The target is the 8-oxoguanine DNA glycosylase/AP lyase of Thermotoga maritima.

Target sequence: MEELLKELERIREEAKPLVEQRFEEFKRLGEEGTEEDLFCELSFCVLTANWSAEGGIRAQKEIGKGFVHLPLEELAEKLREVGHRYPQKRAEFIVENRKLLGKLKNLVKGDPFQSREFLVRNAKGIGWKEASHFLRNTGVEDLAILDKHVLRLMKRHGLIQEIPKGWSKKRYLYVEEILRKVAEAFGESPGKFDLYLWYLVKGKVDK

Starting minibinder: SKMSPEKLREARRKARRNLRKVLGEIREELRKAVEEGTGDDFYLADLFEEAYYAMDELVYLYGQ

Predicted complex (target, then binder):
Amino acid sequence: MEELLKELERIREEAKPLVEQRFEEFKRLGEEGTEEDLFCELSFCVLTANWSAEGGIRAQKEIGKGFVHLPLEELAEKLREVGHRYPQKRAEFIVENRKLLGKLKNLVKGDPFQSREFLVRNAKGIGWKEASHFLRNTGVEDLAILDKHVLRLMKRHGLIQEIPKGWSKKRYLYVEEILRKVAEAFGESPGKFDLYLWYLVKGKVDK
Amino acid sequence: SKMSPEKLREARRKARRNLRKVLGEIREELRKAVEEGTGDDFYLADLFEEAYYAMDELVYLYGQ
Repeated sequence: MEELLKELERIREEAKPLVEQRFEEFKRLGEEGTEEDLFCELSFCVLTANWSAEGGIRAQKEIGKGFVHLPLEELAEKLREVGHRYPQKRAEFIVENRKLLGKLKNLVKGDPFQSREFLVRNAKGIGWKEASHFLRNTGVEDLAILDKHVLRLMKRHGLIQEIPKGWSKKRYLYVEEILRKVAEAFGESPGKFDLYLWYLVKGKVDK
Repeated sequence: SKMSPEKLREARRKARRNLRKVLGEIREELRKAVEEGTGDDFYLADLFEEAYYAMDELVYLYGQ
């Protein structure tokens, strides 16, 4: 932990304006986004389950509101064209998730722990990491995104002994609390702290 | 909307590789459970779902 905090302090001044700018973008989406805007972000998270963020961003650009409006077969073809690993099944998930249109504004403004659990239970292709990622991308600060890069970093610094690859509620909350304590020591919320960790690993701040 | 024969062959190769990769990950997770007592049953369940996704893509591509 001490070495990780030293690394983070070294990059803090450089990263802070990027982190703050990106988080203001997240807050604008959560505060001002239409149901369709929020659904497109949820669909991004469905696509990045075991696929690249770069691929997900390309899919958002190419498909746009097609996540909301395209029939299943056309959506699957668009996902195949952008190179998704599982275009047919992910299109099925996204179309089924359209049942959540009309509820997303309330979810992003509600209690984040309850909203996350609702998404895990009710959104196809959305597990604990994906729901946390979606809510963070709408300006929620109190959730950790426990992806493979973050987990590898936690193991390297002795914060966890093994990298979990599958999640239950109990396992996710346990590891999230460990990360929350480190974020607290760094003086940031878990949601913003995630962006500092990404800057440390990649030299840039994405979503 | 029509994929060229060359692009279809490449898509089929990628889909086969993806399925083999997921099956290999399942095999390794089972090996950990049997030999080391360290396998992750939540992860294994996710891998089986991924295997079905990969199979669905193959069925689609070979029906073209």

All structures and outcomes here are computed predictions, and none has been checked at the bench.

## Mutant 1

M3Y/E50V/E57Q puts an aromatic ring in the binder's N-terminal loop and removes two acids from helix 2. The starting design has no reliable placement on the target, so the old residues have no assignable partners.

The mutant scores below the start, which remains the running best. Its placement is also uncertain, leaving no contacts to explain the loss.

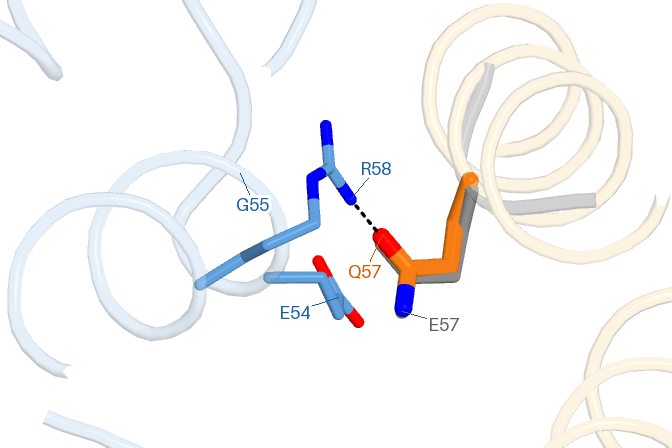
E57Q with the old binder overlaid on the new pose, showing the old side chain in gray, the new in orange, and target E54, G55 and R58 in blue. These views use one predicted model apiece and draw its polar contacts as dashes; the description keeps to bonds found in a majority of the models.

## Mutant 2

Y43W/E57S enlarges an aromatic residue and trims an acid to serine, both in helix 2 and both without known partners.

By the score, this pair is inferior to the start and is dropped. Again, no trustworthy complex emerges to show why.

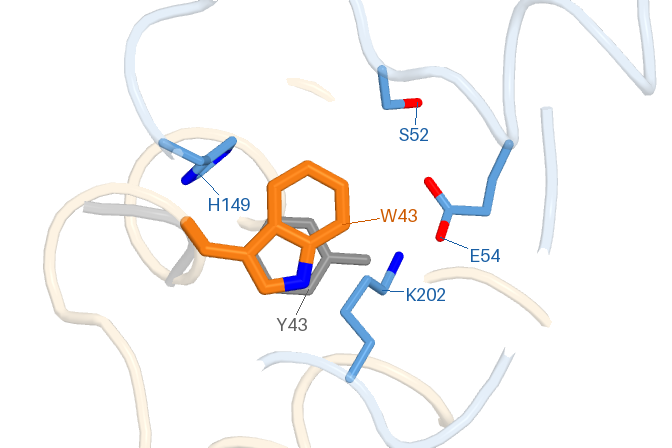
Y43W near target S52, E54, H149 and K202, with the old binder overlaid on the new pose.

## Mutant 3

N18D/F42D adds an aspartate to each helix of the still unplaced starting design.

The result is probably inferior by the score, so the start stays. The binding mode remains unresolved, and neither aspartate can be judged alone.

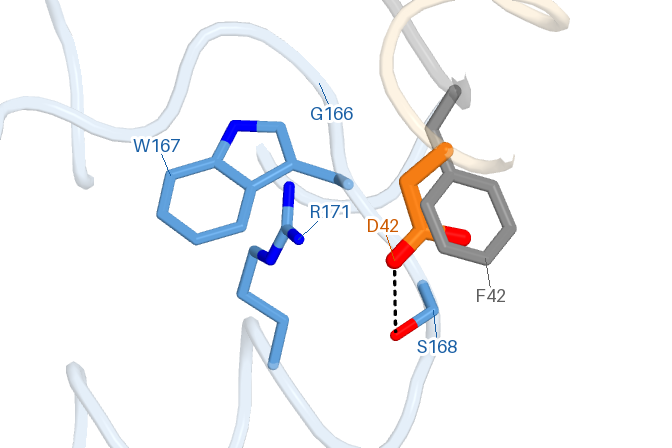
F42D with target G166, W167, S168 and R171.

## Mutant 4

K21R/F42D pairs the same helix 2 aspartate with a lysine-to-arginine swap in helix 1. Neither old residue has defined contacts.

This mutant scores above the start and becomes the running best, now with a credible pose. Binder D42 rests against target G166, W167 and S168 and forms a salt bridge with target R171, a polar site that plausibly suits a carboxylate. Binder R21 lies near the like charge of target R85, which hardly explains a gain. Still, F42D brings no improvement alongside N18D, so the credit belongs to the pair.

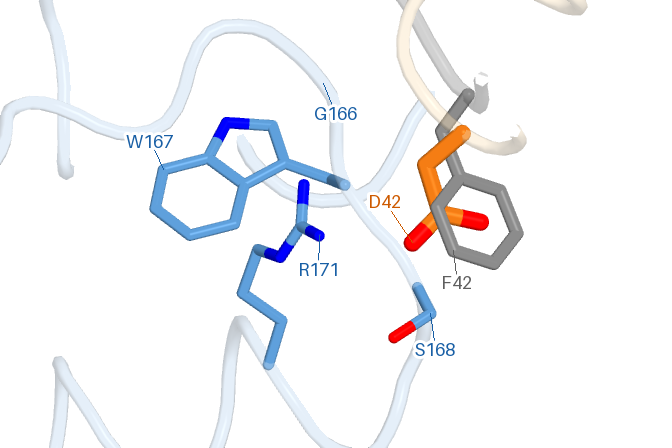
F42D beside target G166, W167, S168 and R171.

## Mutant 5

Y52E/Y53E turns adjacent helix 2 tyrosines into acids. Binder Y52 lies against target K89 and hydrogen-bonds to it, while Y53 contacts target Y86, K89, R90 and F93.

Predicted binding is weaker than for mutant 4, which is kept. The pose is no longer dependable. Acids look reasonable beside lysine and arginine, but charge may not compensate for losing both rings.

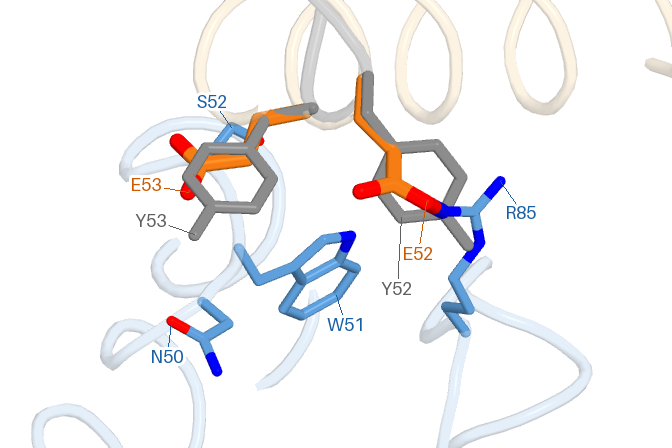
Y52E/Y53E near target N50, W51, S52 and R85, with the old binder overlaid on the new pose.

## Mutant 6

Y43A/Y60A cuts back two other helix 2 tyrosines, which lean on target K165 and R80, respectively.

The double alanine scores below the running best and is set aside. It cannot be placed with confidence, perhaps because methyl groups cannot cover those long basic side chains as the rings do.

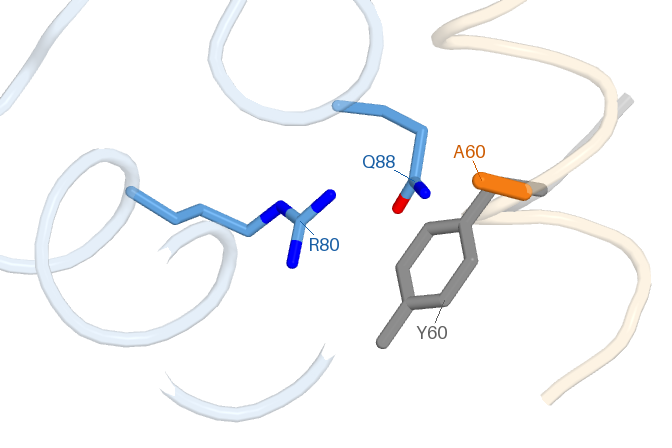
Y60A with target R80 and Q88.

## Mutant 7

S1R/Y43Q/D46S alters the N-terminus and helix 2. Binder S1 makes a backbone hydrogen bond to target E77, Y43 rests on target K165, and D46 only grazes target K165, G166 and W167.

The score is essentially unchanged, and mutant 4 stays. Binder R1 forms a salt bridge with target E77, while Q43 and S46 hydrogen-bond to the backbone of target K165. That lysine also pairs with binder E25 but comes near the positive binder R21, and binder D42 loses its bridge to target R171. The gains and losses may simply cancel.

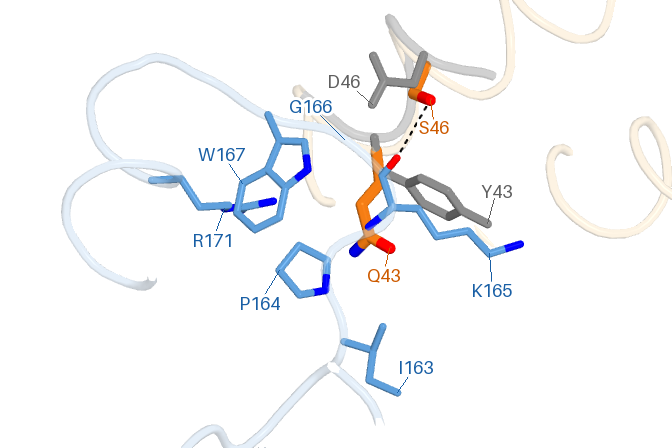
Y43Q/D46S with target I163 through W167 and R171.

## Mutant 8

N18D/Y43H/Y53E involves both helices. Binder N18 touches target R85 and hydrogen-bonds to target Y86, Y43 meets target K165, and Y53 sits among target Y86, K89, R90 and F93.

The triple mutant is predicted to bind more tightly than mutant 4, and all three mutations carry forward. Binder D18 and E53 form salt bridges with target R85 and R90, respectively. E53 retains much of the tyrosine's packing, and H43 still meets target K165. The new charge pairs may outweigh two losses: the hydrogen bond from binder S1 to target E77 and the bridge from binder E50 to target R85. N18D and Y53E both appear in rejected mutants, so context seems to matter.

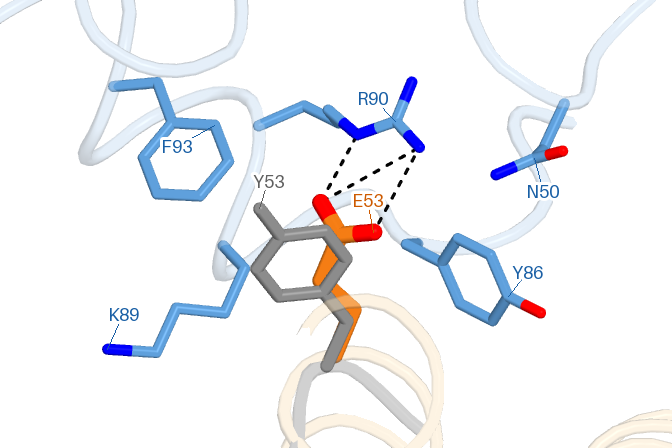
Y53E among target N50, Y86, K89, R90 and F93.

## Mutant 9

E50M/E53Y removes two helix 2 acids. Binder E50 contacts target N50 and hydrogen-bonds to target Y86, while E53 holds the bridge to target R90.

This one scores far below mutant 8 and is discarded, with no convincing pose. The loss of both polar interactions is a plausible cause. Tyrosine at 53 is compatible with docking in mutant 4, which casts suspicion on E50M without isolating it.

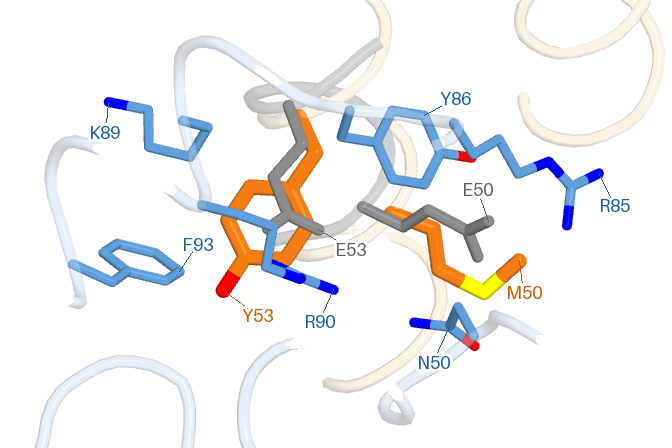
E50M/E53Y with target N50, R85, Y86, K89, R90 and F93.

## Mutant 10

M3Q/E53D replaces the loop methionine lying against target R80 and shortens the acid paired with target R90.

Binding is predicted to be much weaker, so the running best stands. The binder's position becomes uncertain. Aspartate keeps the charge but may lack glutamate's reach and packing surface, though losing the methionine could matter too.

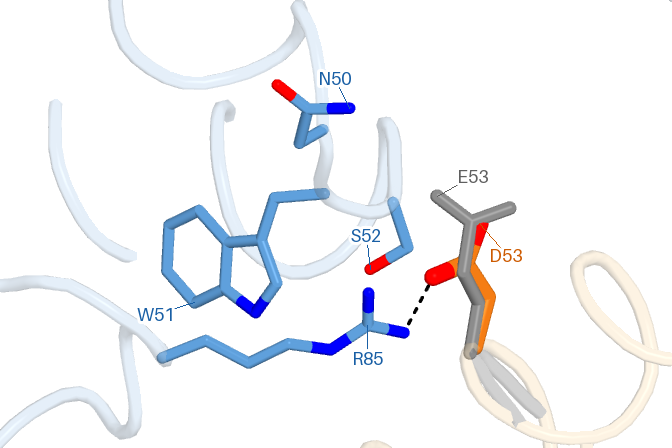
E53D near target N50, W51, S52 and R85, with the old binder overlaid on the new pose.

## Mutant 11

D18E/H43N lengthens the helix 1 acid bridged to target R85 and substitutes an amide for the helix 2 ring on target K165.

The mutant is inferior to the running best by the score and is not kept. Both contacts survive, and new ones appear, including a bridge from binder E29 to target K165. However, binder D42 stops packing against target S168 and R171. That may be the cost, although the contacts give no clear answer.

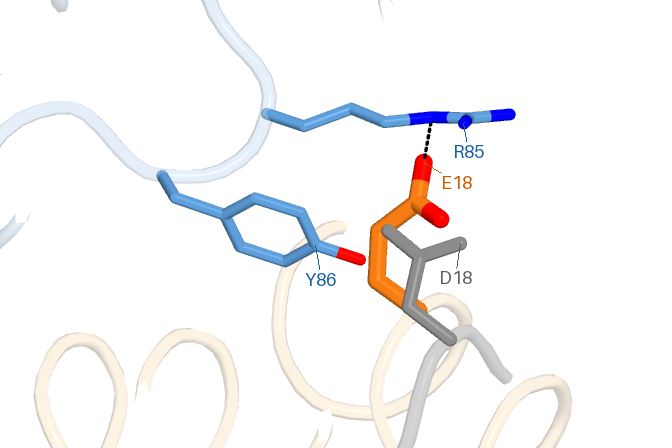
D18E beside target R85 and Y86.

## Mutant 12

R21H/D42F/E53W puts rings at three charged positions. Binder R21 sits near target R85, while D42 and E53 pair with target R171 and R90.

It falls far below the running best in score and is rejected. No reliable pose remains, and giving up the salt bridges probably outweighs any relief of repulsion at binder position 21.

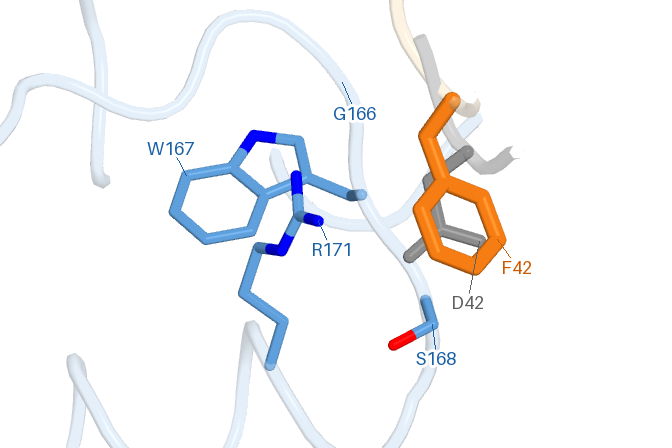
D42F with target G166, W167, S168 and R171.

## Mutant 13

K14S/D40Q/Y60W changes a helix 1 lysine with no lasting target contact, a loop aspartate bridged to target R171, and the helix 2 tyrosine on target R80.

The combination is predicted to bind far more weakly, leaving mutant 8 in place. Without a secure pose the cause is unclear, but the missing charge pair and the bulkier indole are both candidates.

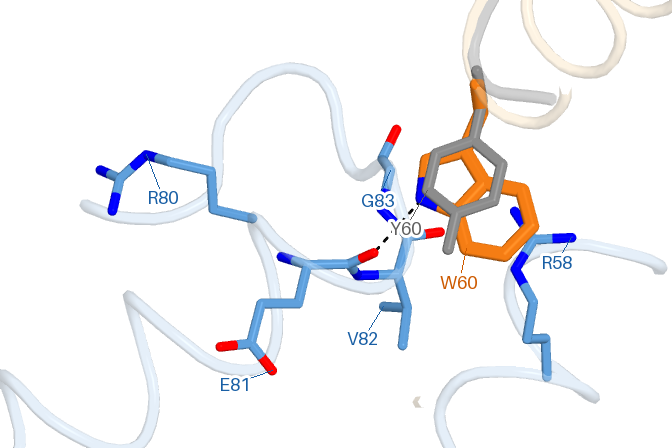
Y60W near target R58 and R80 through G83, with the old binder overlaid on the new pose.

## Mutant 14

D18N/D42F/E53Y restores three starting residues, removing the acids paired with target R85, R171 and R90, respectively.

It scores about level with mutant 8, which remains the running best. The pose shifts: binder F42 settles against target K148, L151 and I163, and binder D40 trades target R171 for R152. Binder N18 and Y53 recover their earlier contacts. Nonpolar packing in this arrangement may make up for the lost bridges, so these acids are not indispensable.

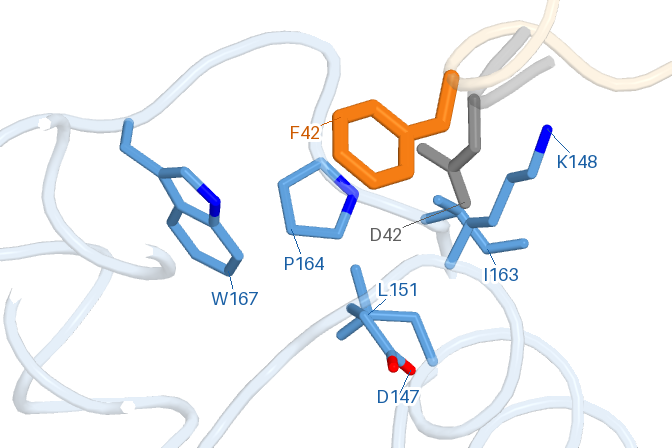
D42F near target K148, L151, I163 and W167, with the old binder overlaid on the new pose.

## Mutant 15

D46N/D56S neutralizes two helix 2 aspartates. Binder D46 only brushes target K165, G166 and W167, while D56 rests on target K89, close to the negative target E92.

This mutant is far superior by the score and becomes the running best. Binder N46 hydrogen-bonds to the backbone of target K165, and S56 keeps the contact with target K89 without placing a charge beside E92. Both plausibly help, and neither is tested alone. Serine at 46 makes a similar bond in mutant 7 with no net gain, so that bond may not be the whole explanation.

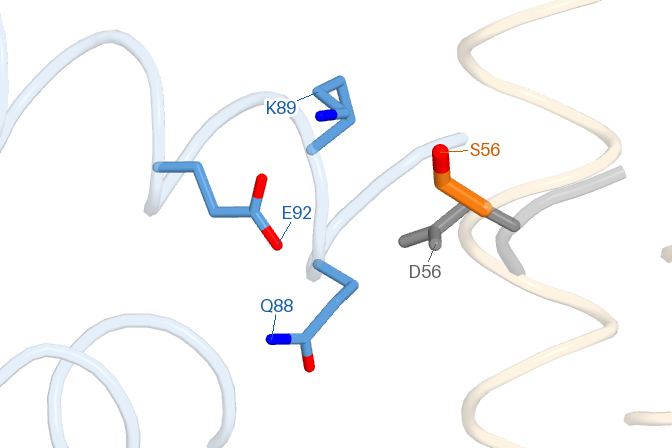
D56S with target Q88, K89 and E92.

## The overall best

Mutant 15 is the overall best, carrying N18D/K21R/F42D/Y43H/D46N/Y53E/D56S. It scores far above the start, and its interface is predicted with moderate confidence.

Final sequence: SKMSPEKLREARRKARRDLRRVLGEIREELRKAVEEGTGDDDHLANLFEEAYEAMSELVYLYGQ

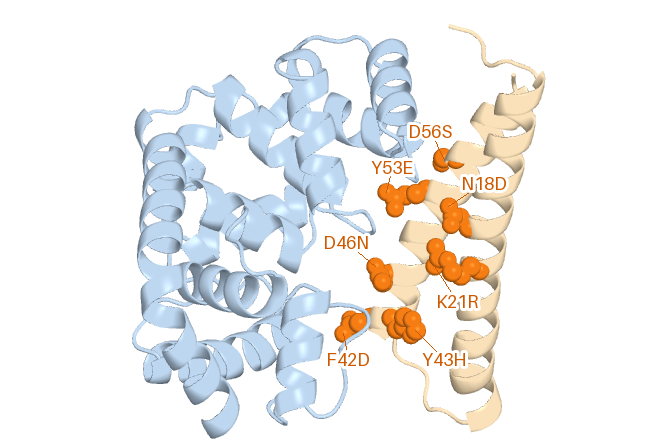
The final complex, with the target in pale blue, the binder in pale orange, and side chains that differ from the start as orange spheres.

## What this target wants

The predictions favor a binder that lays helix 2 across a largely basic surface and matches its arginines with acids. Binder D18 pairs with target R85, D40 and D42 with target R171, E53 with target R90, and E57 with target R80. Binder E50 adds a hydrogen bond to target Y86.

The favored design also covers long target side chains with rings or nonpolar groups: binder H43 on target K165, Y52 on target K89, and M3 and Y60 on target R80. Small, neutral polar residues are preferred at binder positions 46 and 56, facing the backbone of target K165 and the neighborhood of target E92.

The predictions argue against adding acids indiscriminately, replacing interface tyrosines in pairs with alanine or glutamate, and removing paired acids without compensating packing. Even changes in acid length at binder positions 18 and 53 deserve caution. Because every mutant combines mutations, these preferences apply most securely in the combinations tried.